Shaping a minibinder for KhpA

The starting design is a 68-residue minibinder that lays two helices against KhpA, a bacterial RNA-binding protein. All structures and binding effects here are computed estimates that only experiments could confirm.

Target: MFSPMTPKDFLSFIINALVSHEADVIIEQREDELGTLLTLKVNTQDMGTIIGKEGKTINAIRTVLRVYGSKMDARVNLKVIED

Starting binder: DDDVEEIEDLISLLAKKAKKEKDKKKRKEIKIALKVIFILLESIIMNNGGNSSFPEEIREIAKKFMKA

Predicted starting complex, target first:
């Protein structure tokens, strides 16, 4: 049965829209007893864009993921990885 | 309420980025992201009692980009 967009795919749409270096975007999805964990790496030149002023952009992304997750009966968490 | 404001800010950021973007492929990607986020925001409003409090300016911006 065809299923809707995965949490990883949903995040990818948002991140790819924001960054300049799409080829450097790495998103991984894992499932555990607490829910879905997404980890995100971006080019260091795009990190400021992802975080936004006073963290407002990354907070908005977390909120969108949380609301998306609730529609899918899943708890979705985001961790941004800095190399 | 804080969730709505945060999501509205993200929509504004993406809409402005789409307006400036000259590459057709990239602009289409931004428009898809807008469509998805806008639909999600509408679902939040409907769940919170069916009252839409979206500023008309935000809705008009989203409509323009959703038509592509």
């Amino acid at each position: 049965m065809f299923s809707p967009m995965t949490p990883k795919d949903f995040l990818s749409f948002i991140i790819n829209a924001l960054v300049s270096h799409e080829a450097d975007v790495i998103i991984e999805q894992r499932e555990d007893e607490l829910g879905t964990l997404l980890t995100l790496k971006v080019n260091t030149q795009d990190m400021g864009t992802i975080i936004g002023k006073e963290g407002k952009t990354i907070n908005a992304i977390r909120t969108v993921l949380r609301v998306y997750g609730s529609k899918m009966d899943a708890r979705v968490n985001l961790k941004v990885i800095e190399d | 309420d804080d969730d709505v404001e945060e999501i509205e800010d993200l929509i504004s950021l993406l809409a402005k980025k789409a307006k400036k973007e000259k590459d057709k492929k990239k602009r289409k990607e931004i428009k898809i992201a807008l469509k998805v986020i806008f639909i999600l925001l509408e679902s939040i409003i409907m769940n919170n009692g069916g009252n839409s409090s979206f500023p008309e300016e935000i809705r008009e911006i989203a409509k323009k980009f959703m038509k592509a």

The binder's first helix runs past target A60, T63, V64, A17 and L18. Its second covers target F10, F13, V67 and Y68, with binder K26 forming a salt bridge to target E22. Mutations are always in the binder, and each candidate is compared with the baseline, the best design so far.

Binder E6 rests on target A60 and hydrogen-bonds to T63, while binder L14 meets target A17 and L18. Could E6R+L14V boost binding?

Prediction: No, it likely reduces binding sharply. R6 lies against target N59 and A60 without the hydrogen bond, and the shorter V14 hardly reaches its partners. Either loss could be responsible.

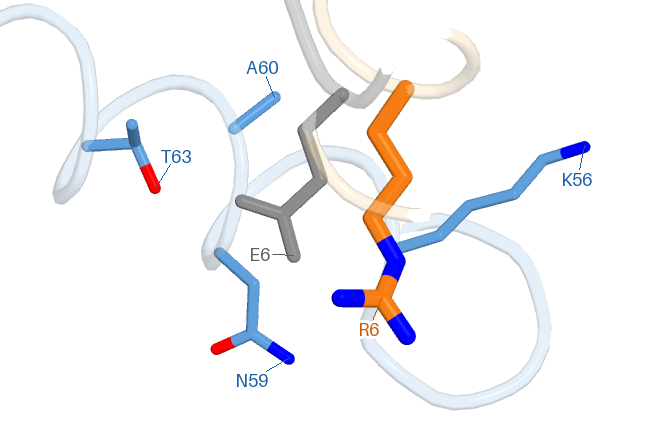
E6R beside target K56, N59, A60 and T63, with the old side chain gray, the new one orange and target residues blue. These views use one predicted model apiece and draw its polar contacts as dashes; the description keeps to bonds found in a majority of the models.

Binder D2 has no stable contact, and E6 bonds to target T63. What happens with D2E+E6N?

Prediction: Binding gets weaker. E2 stays unengaged, while N6 keeps target A60 but loses the bond to T63. The neutral amide may be a poorer partner for that hydroxyl than a carboxylate.

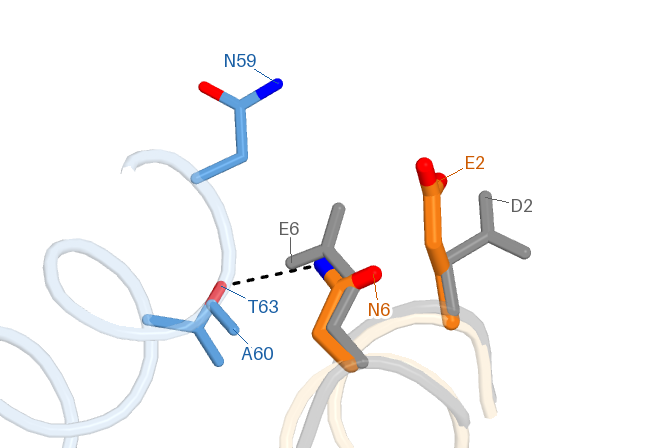
D2E+E6N, with target N59, A60 and T63.

Besides E6 at target A60 and T63, binder I30 touches target A17 and binder I32 touches target F13. After E6H+I30H+I32L, how well does the binder bind?

Prediction: Probably far less well. No reliable pose emerges, so contacts cannot explain the result, though losing both a carboxylate and a nonpolar side chain is a plausible cause.

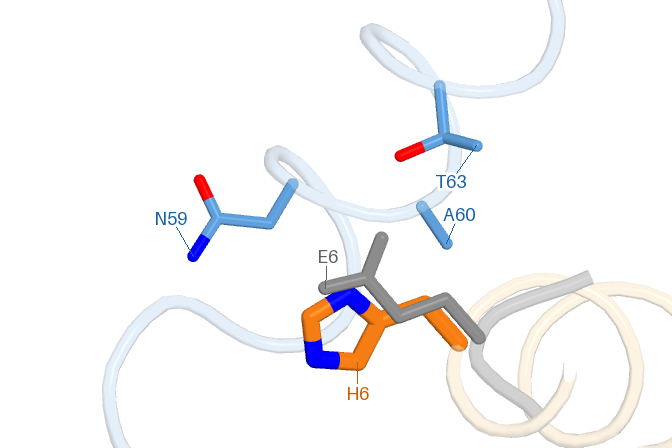
E6H, with target N59, A60 and T63.

Binder L40 nestles against target F10, V67 and Y68, L14 against target A17 and L18, and E6 against target A60 and T63. Could E6P+L14E+L40Q strengthen binding?

Prediction: No, it likely weakens binding greatly. The binder's placement becomes uncertain. Proline can disrupt a helix, and polar replacements may suit these greasy patches poorly.

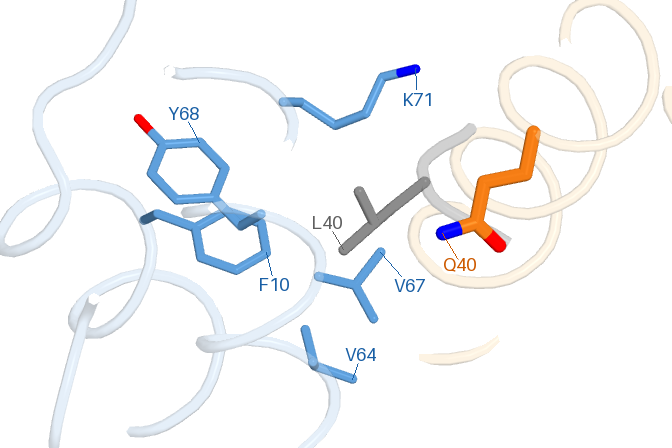
L40Q laid onto the baseline pose, with target F10, V67 and Y68.

Binder D3 touches target T63, binder I7 touches target T63 and V64, and binder A33 faces target F13. What happens with D3P+I7E+A33S?

Prediction: Binding gets much weaker. There is no dependable pose to inspect. Adding charge and a hydroxyl at nonpolar contacts may be costly, but the mutations cannot be judged separately.

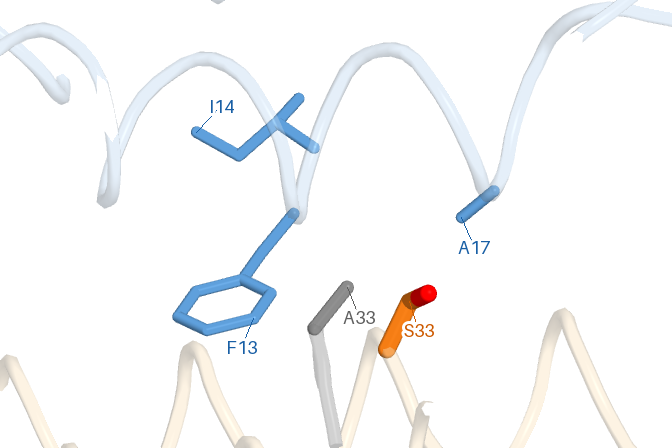
A33S, with target F13, I14 and A17.

Neither binder D9 nor binder A68 holds a lasting contact with the target. After D9F+A68L, how well does the binder bind?

Prediction: Probably better than before. F9 lies against target K56 and T57, and binder L10 gains target I61, although binder I7 loosens. L68 stays unengaged, so the likelier contributor is the ring, which can cover the nonpolar parts of lysine and threonine. This candidate becomes the baseline.

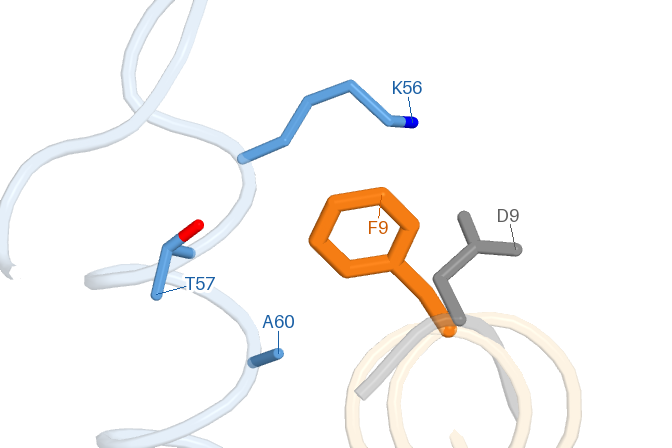
D9F, with target K56, T57 and A60.

Binder E6 still bonds to target T63, and L40 now contacts target F10, V67, Y68 and K71. Could E6D+L40R boost affinity?

Prediction: No, binding likely stays level. D6 preserves the hydrogen bond, and R40 lies along target M5, F10 and Y68. Arginine's long hydrocarbon stem may partly stand in for leucine. Neither mutation is kept.

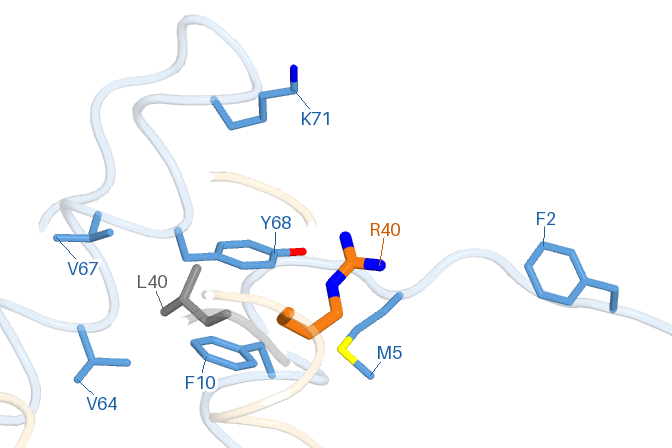
L40R, with target M5, F10, V67 and Y68.

Binder K26 bonds to the backbone of target N16 and V19 and pairs with E22, while binder A33 only grazes target F13, I14 and A17. What happens with K26I+A33Y?

Prediction: Binding gets much weaker. I26 loses all of lysine's links. Y33 reaches target M5, F10 and F13, but binder I32 and V36 lose F13, suggesting that the ring crowds out its neighbors.

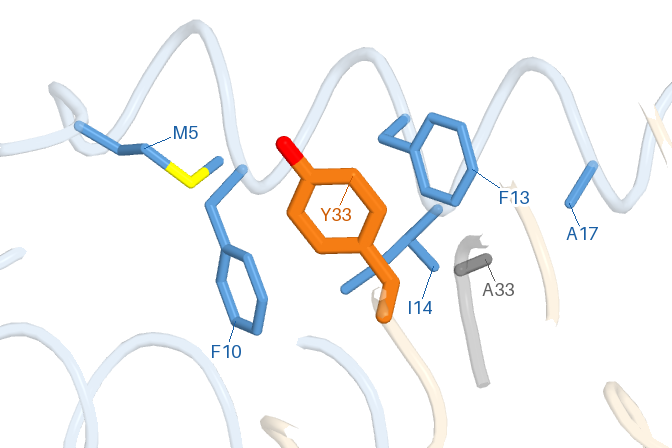
A33Y, with target M5, F10, F13, I14 and A17.

Binder I7 now just brushes target T63 and V64, binder F9 covers target K56 and T57, and binder N47 skims target K71. After I7T+F9H+N47E, how well does the binder bind?

Prediction: Probably less well. T7 touches target V64 and E47 forms a salt bridge with target K71, but H9 gives up target T57. Reduced nonpolar coverage may outweigh the new charge pair.

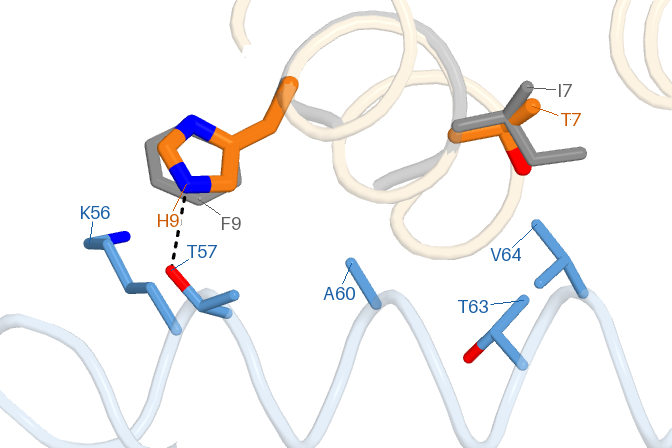
I7T+F9H, with target K56, T57, T63 and V64.

Binder L10 fits against target A60, I61 and V64, and binder I30 against target A17. Could L10V+I30W tighten binding?

Prediction: No, it likely reduces binding sharply. V10 falls short of target I61. W30 adds target F13, but binder L14 loses target L18, and binder K17 loses its bond to that residue's backbone. Shrinking one side chain while enlarging another may unseat the first helix.

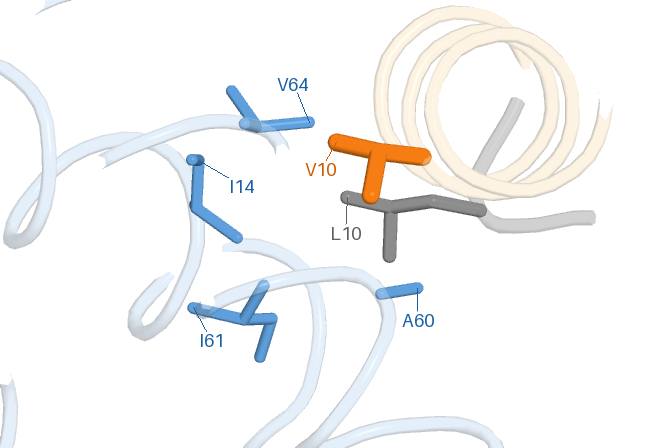
L10V, with target I14, A60, I61 and V64.

Binder K26 holds target N16, V19 and E22, and A33 sits lightly by target F13. What happens with K26M+A33Y?

Prediction: Binding gets much weaker. Methionine has roughly lysine's reach but no charge, and only grazes target N16 and E22. Y33 again takes target F13 from binder I32 and V36. Lost polar links and crowding remain hard to disentangle.

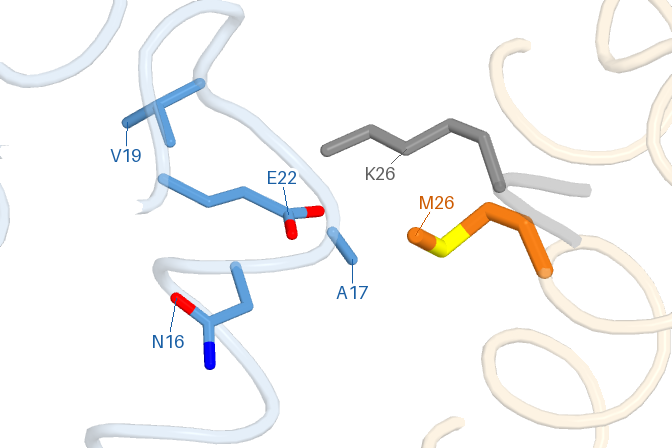
K26M, with target N16, A17, V19 and E22.

Binder L10 contacts target A60, I61 and V64, binder I30 contacts target A17, and binder I44 contacts target V67. After L10P+I30A+I44Y, how well does the binder bind?

Prediction: Probably far less well. No convincing pose is found. A proline within the first helix is a natural suspect, though the size changes at 30 and 44 could contribute.

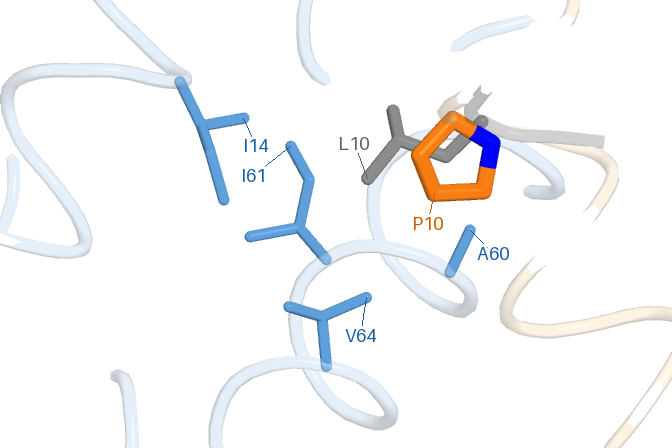
L10P laid onto the baseline pose, with target I14, A60, I61 and V64.

Binder V36 touches target M5, F10 and F13, while N47 makes glancing contact with target K71. Could V36I+N47E boost binding?

Prediction: No, binding likely stays level. I36 trades target M5 for F2, and E47 pairs with target K71. An exposed salt bridge may earn little, since water competes for both charges. The baseline stands.

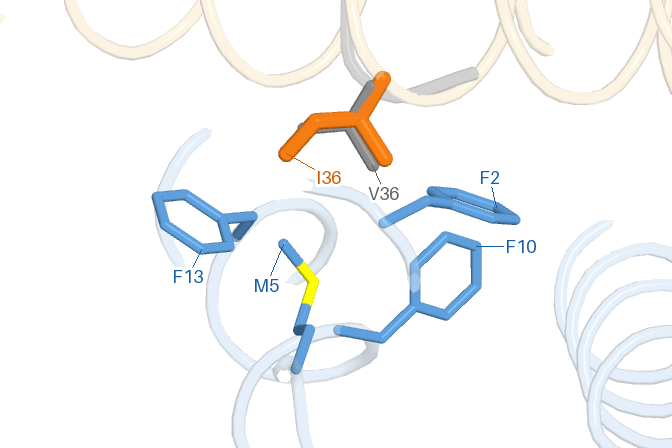
V36I, with target F2, M5, F10 and F13.

Binder A33 scarcely reaches target F13, I14 and A17, V36 meets target M5, F10 and F13, and N47 skims target K71. What happens with A33L+V36I+N47D?

Prediction: It improves. L33 settles against target F10, F13 and I14, I36 keeps F10, and D47 pairs with target K71. Since V36I with a similar salt bridge changed little, leucine filling spare room is the likeliest explanation, though it is not tested alone. All three mutations enter the baseline.

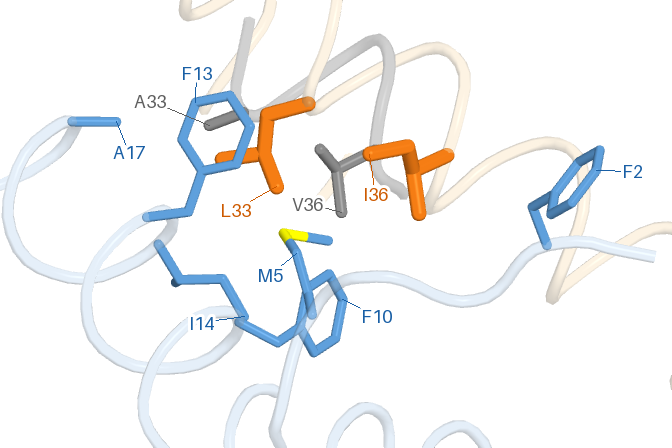
A33L+V36I, with target M5, F10, F13 and I14.

Binder D3 now touches target T63 and pairs with R66, and L33 fills the space by target F10, F13 and I14. After D3Q+L33E, how well does the binder bind?

Prediction: Probably less well. Q3 keeps target T63 but loses the salt bridge. E33 retains leucine's neighbors, yet a charge among such nonpolar side chains is likely unfavorable.

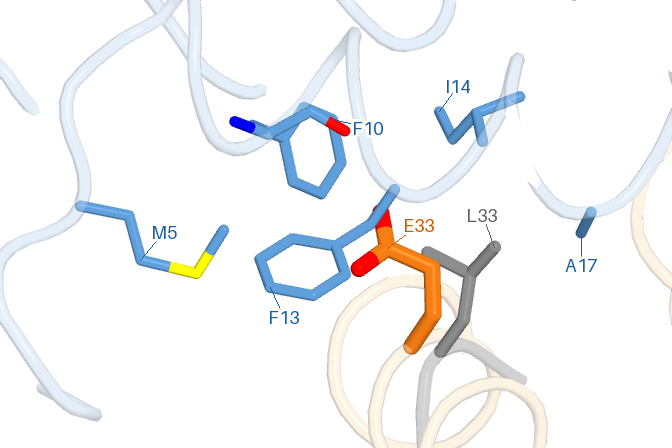
L33E, with target F10, F13 and I14.

Binder E6 bonds to target T63, K26 holds target N16 and E22, and L33 contacts target F10, F13 and I14. Could E6A+K26L+L33A strengthen binding?

Prediction: No, it likely reduces binding. A6 still touches target A60 and T63, but neither it nor L26 keeps its polar links, and A33 hardly reaches the target's rings. Any of these losses could matter.

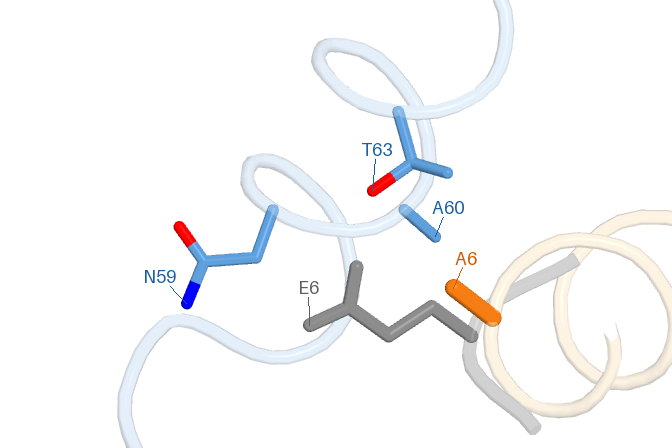
E6A, with target N59, A60 and T63.

Binder I7 leans on target T63, while K26 bonds to the backbone of target N16 and pairs with E22. What happens with I7E+K26R?

Prediction: Binding gets much weaker. R26 preserves lysine's links, which points suspicion at I7E. E7 bonds to target T63, but binder E6 loses its own bond there and binder D3 loses target T63 and R66. The extra acid seems to displace its neighbors.

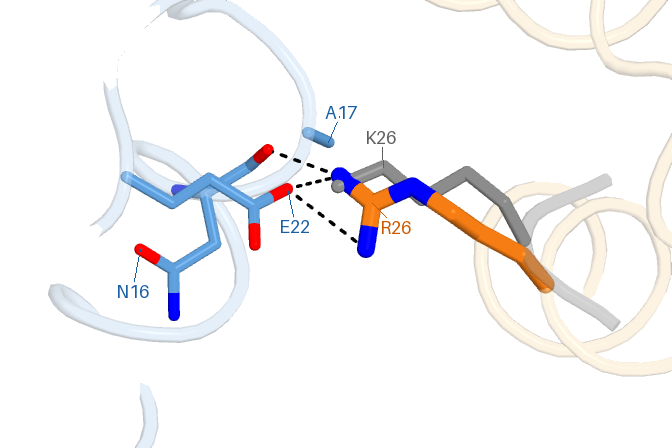
K26R, with target N16, A17 and E22.

Binder L13 rests on target L18, and binder D47 pairs with target K71. After L13Q+D47Y, how well does the binder bind?

Prediction: Probably less well. Neither new side chain holds a stable contact. Glutamine is likely a poor match for leucine, and tyrosine lacks the charge to pair with lysine.

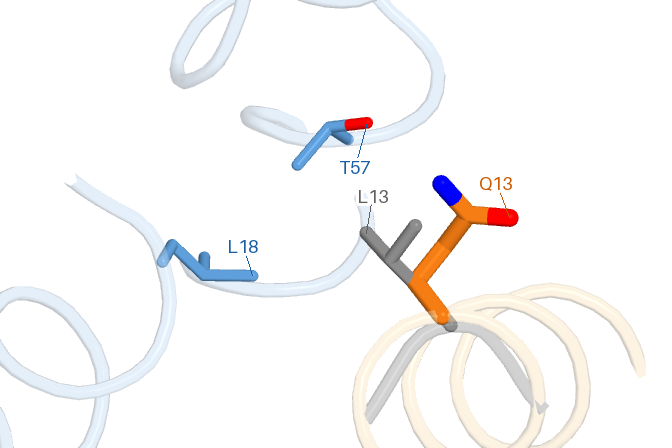
L13Q, with target L18 and T57.

The best design overall carries D9F+A33L+V36I+N47D+A68L. It is predicted to bind far better than the starting design, with a confidently modelled interface.

Final binder: DDDVEEIEFLISLLAKKAKKEKDKKKRKEIKILLKIIFILLESIIMDNGGNSSFPEEIREIAKKFMKL

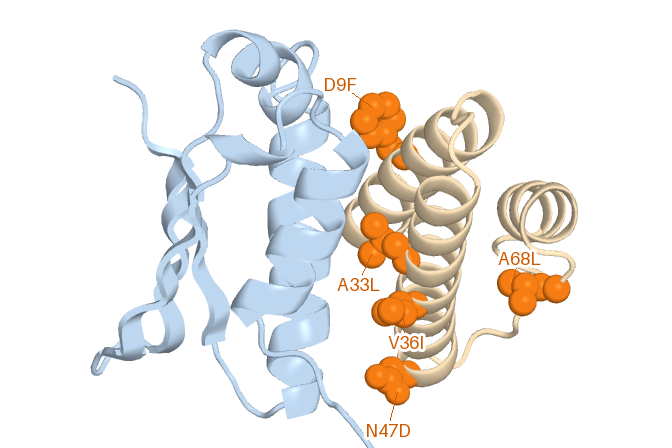
The final complex, with the target pale blue, the binder pale orange and the side chains that differ from the start as orange spheres.

The predictions favor a nonpolar core fitted closely to KhpA's helices. That means leucine at binder 33 against target F10, F13 and I14, phenylalanine at binder 9 over target K56 and T57, and leucines at binder 10, 13 and 14 facing target A60, V64 and L18. Aliphatic side chains at binder 7, 30, 36, 40 and 44 complete the surface, with some latitude at 36 and 40.

Around that core, they favor acids at binder 3 and 6 for target R66 and T63, and a positive side chain at binder 26 for target E22 and the N16 backbone. An acid at binder 47 pairs with target K71 but may add little alone. Because mutations come in groups, these preferences are inferences. The changes to avoid, on these predictions, are prolines in the first helix, acids at binder 7, 14 or 33, tyrosine at 33, shorter side chains at 10 or 14, and loss of the charge at 26.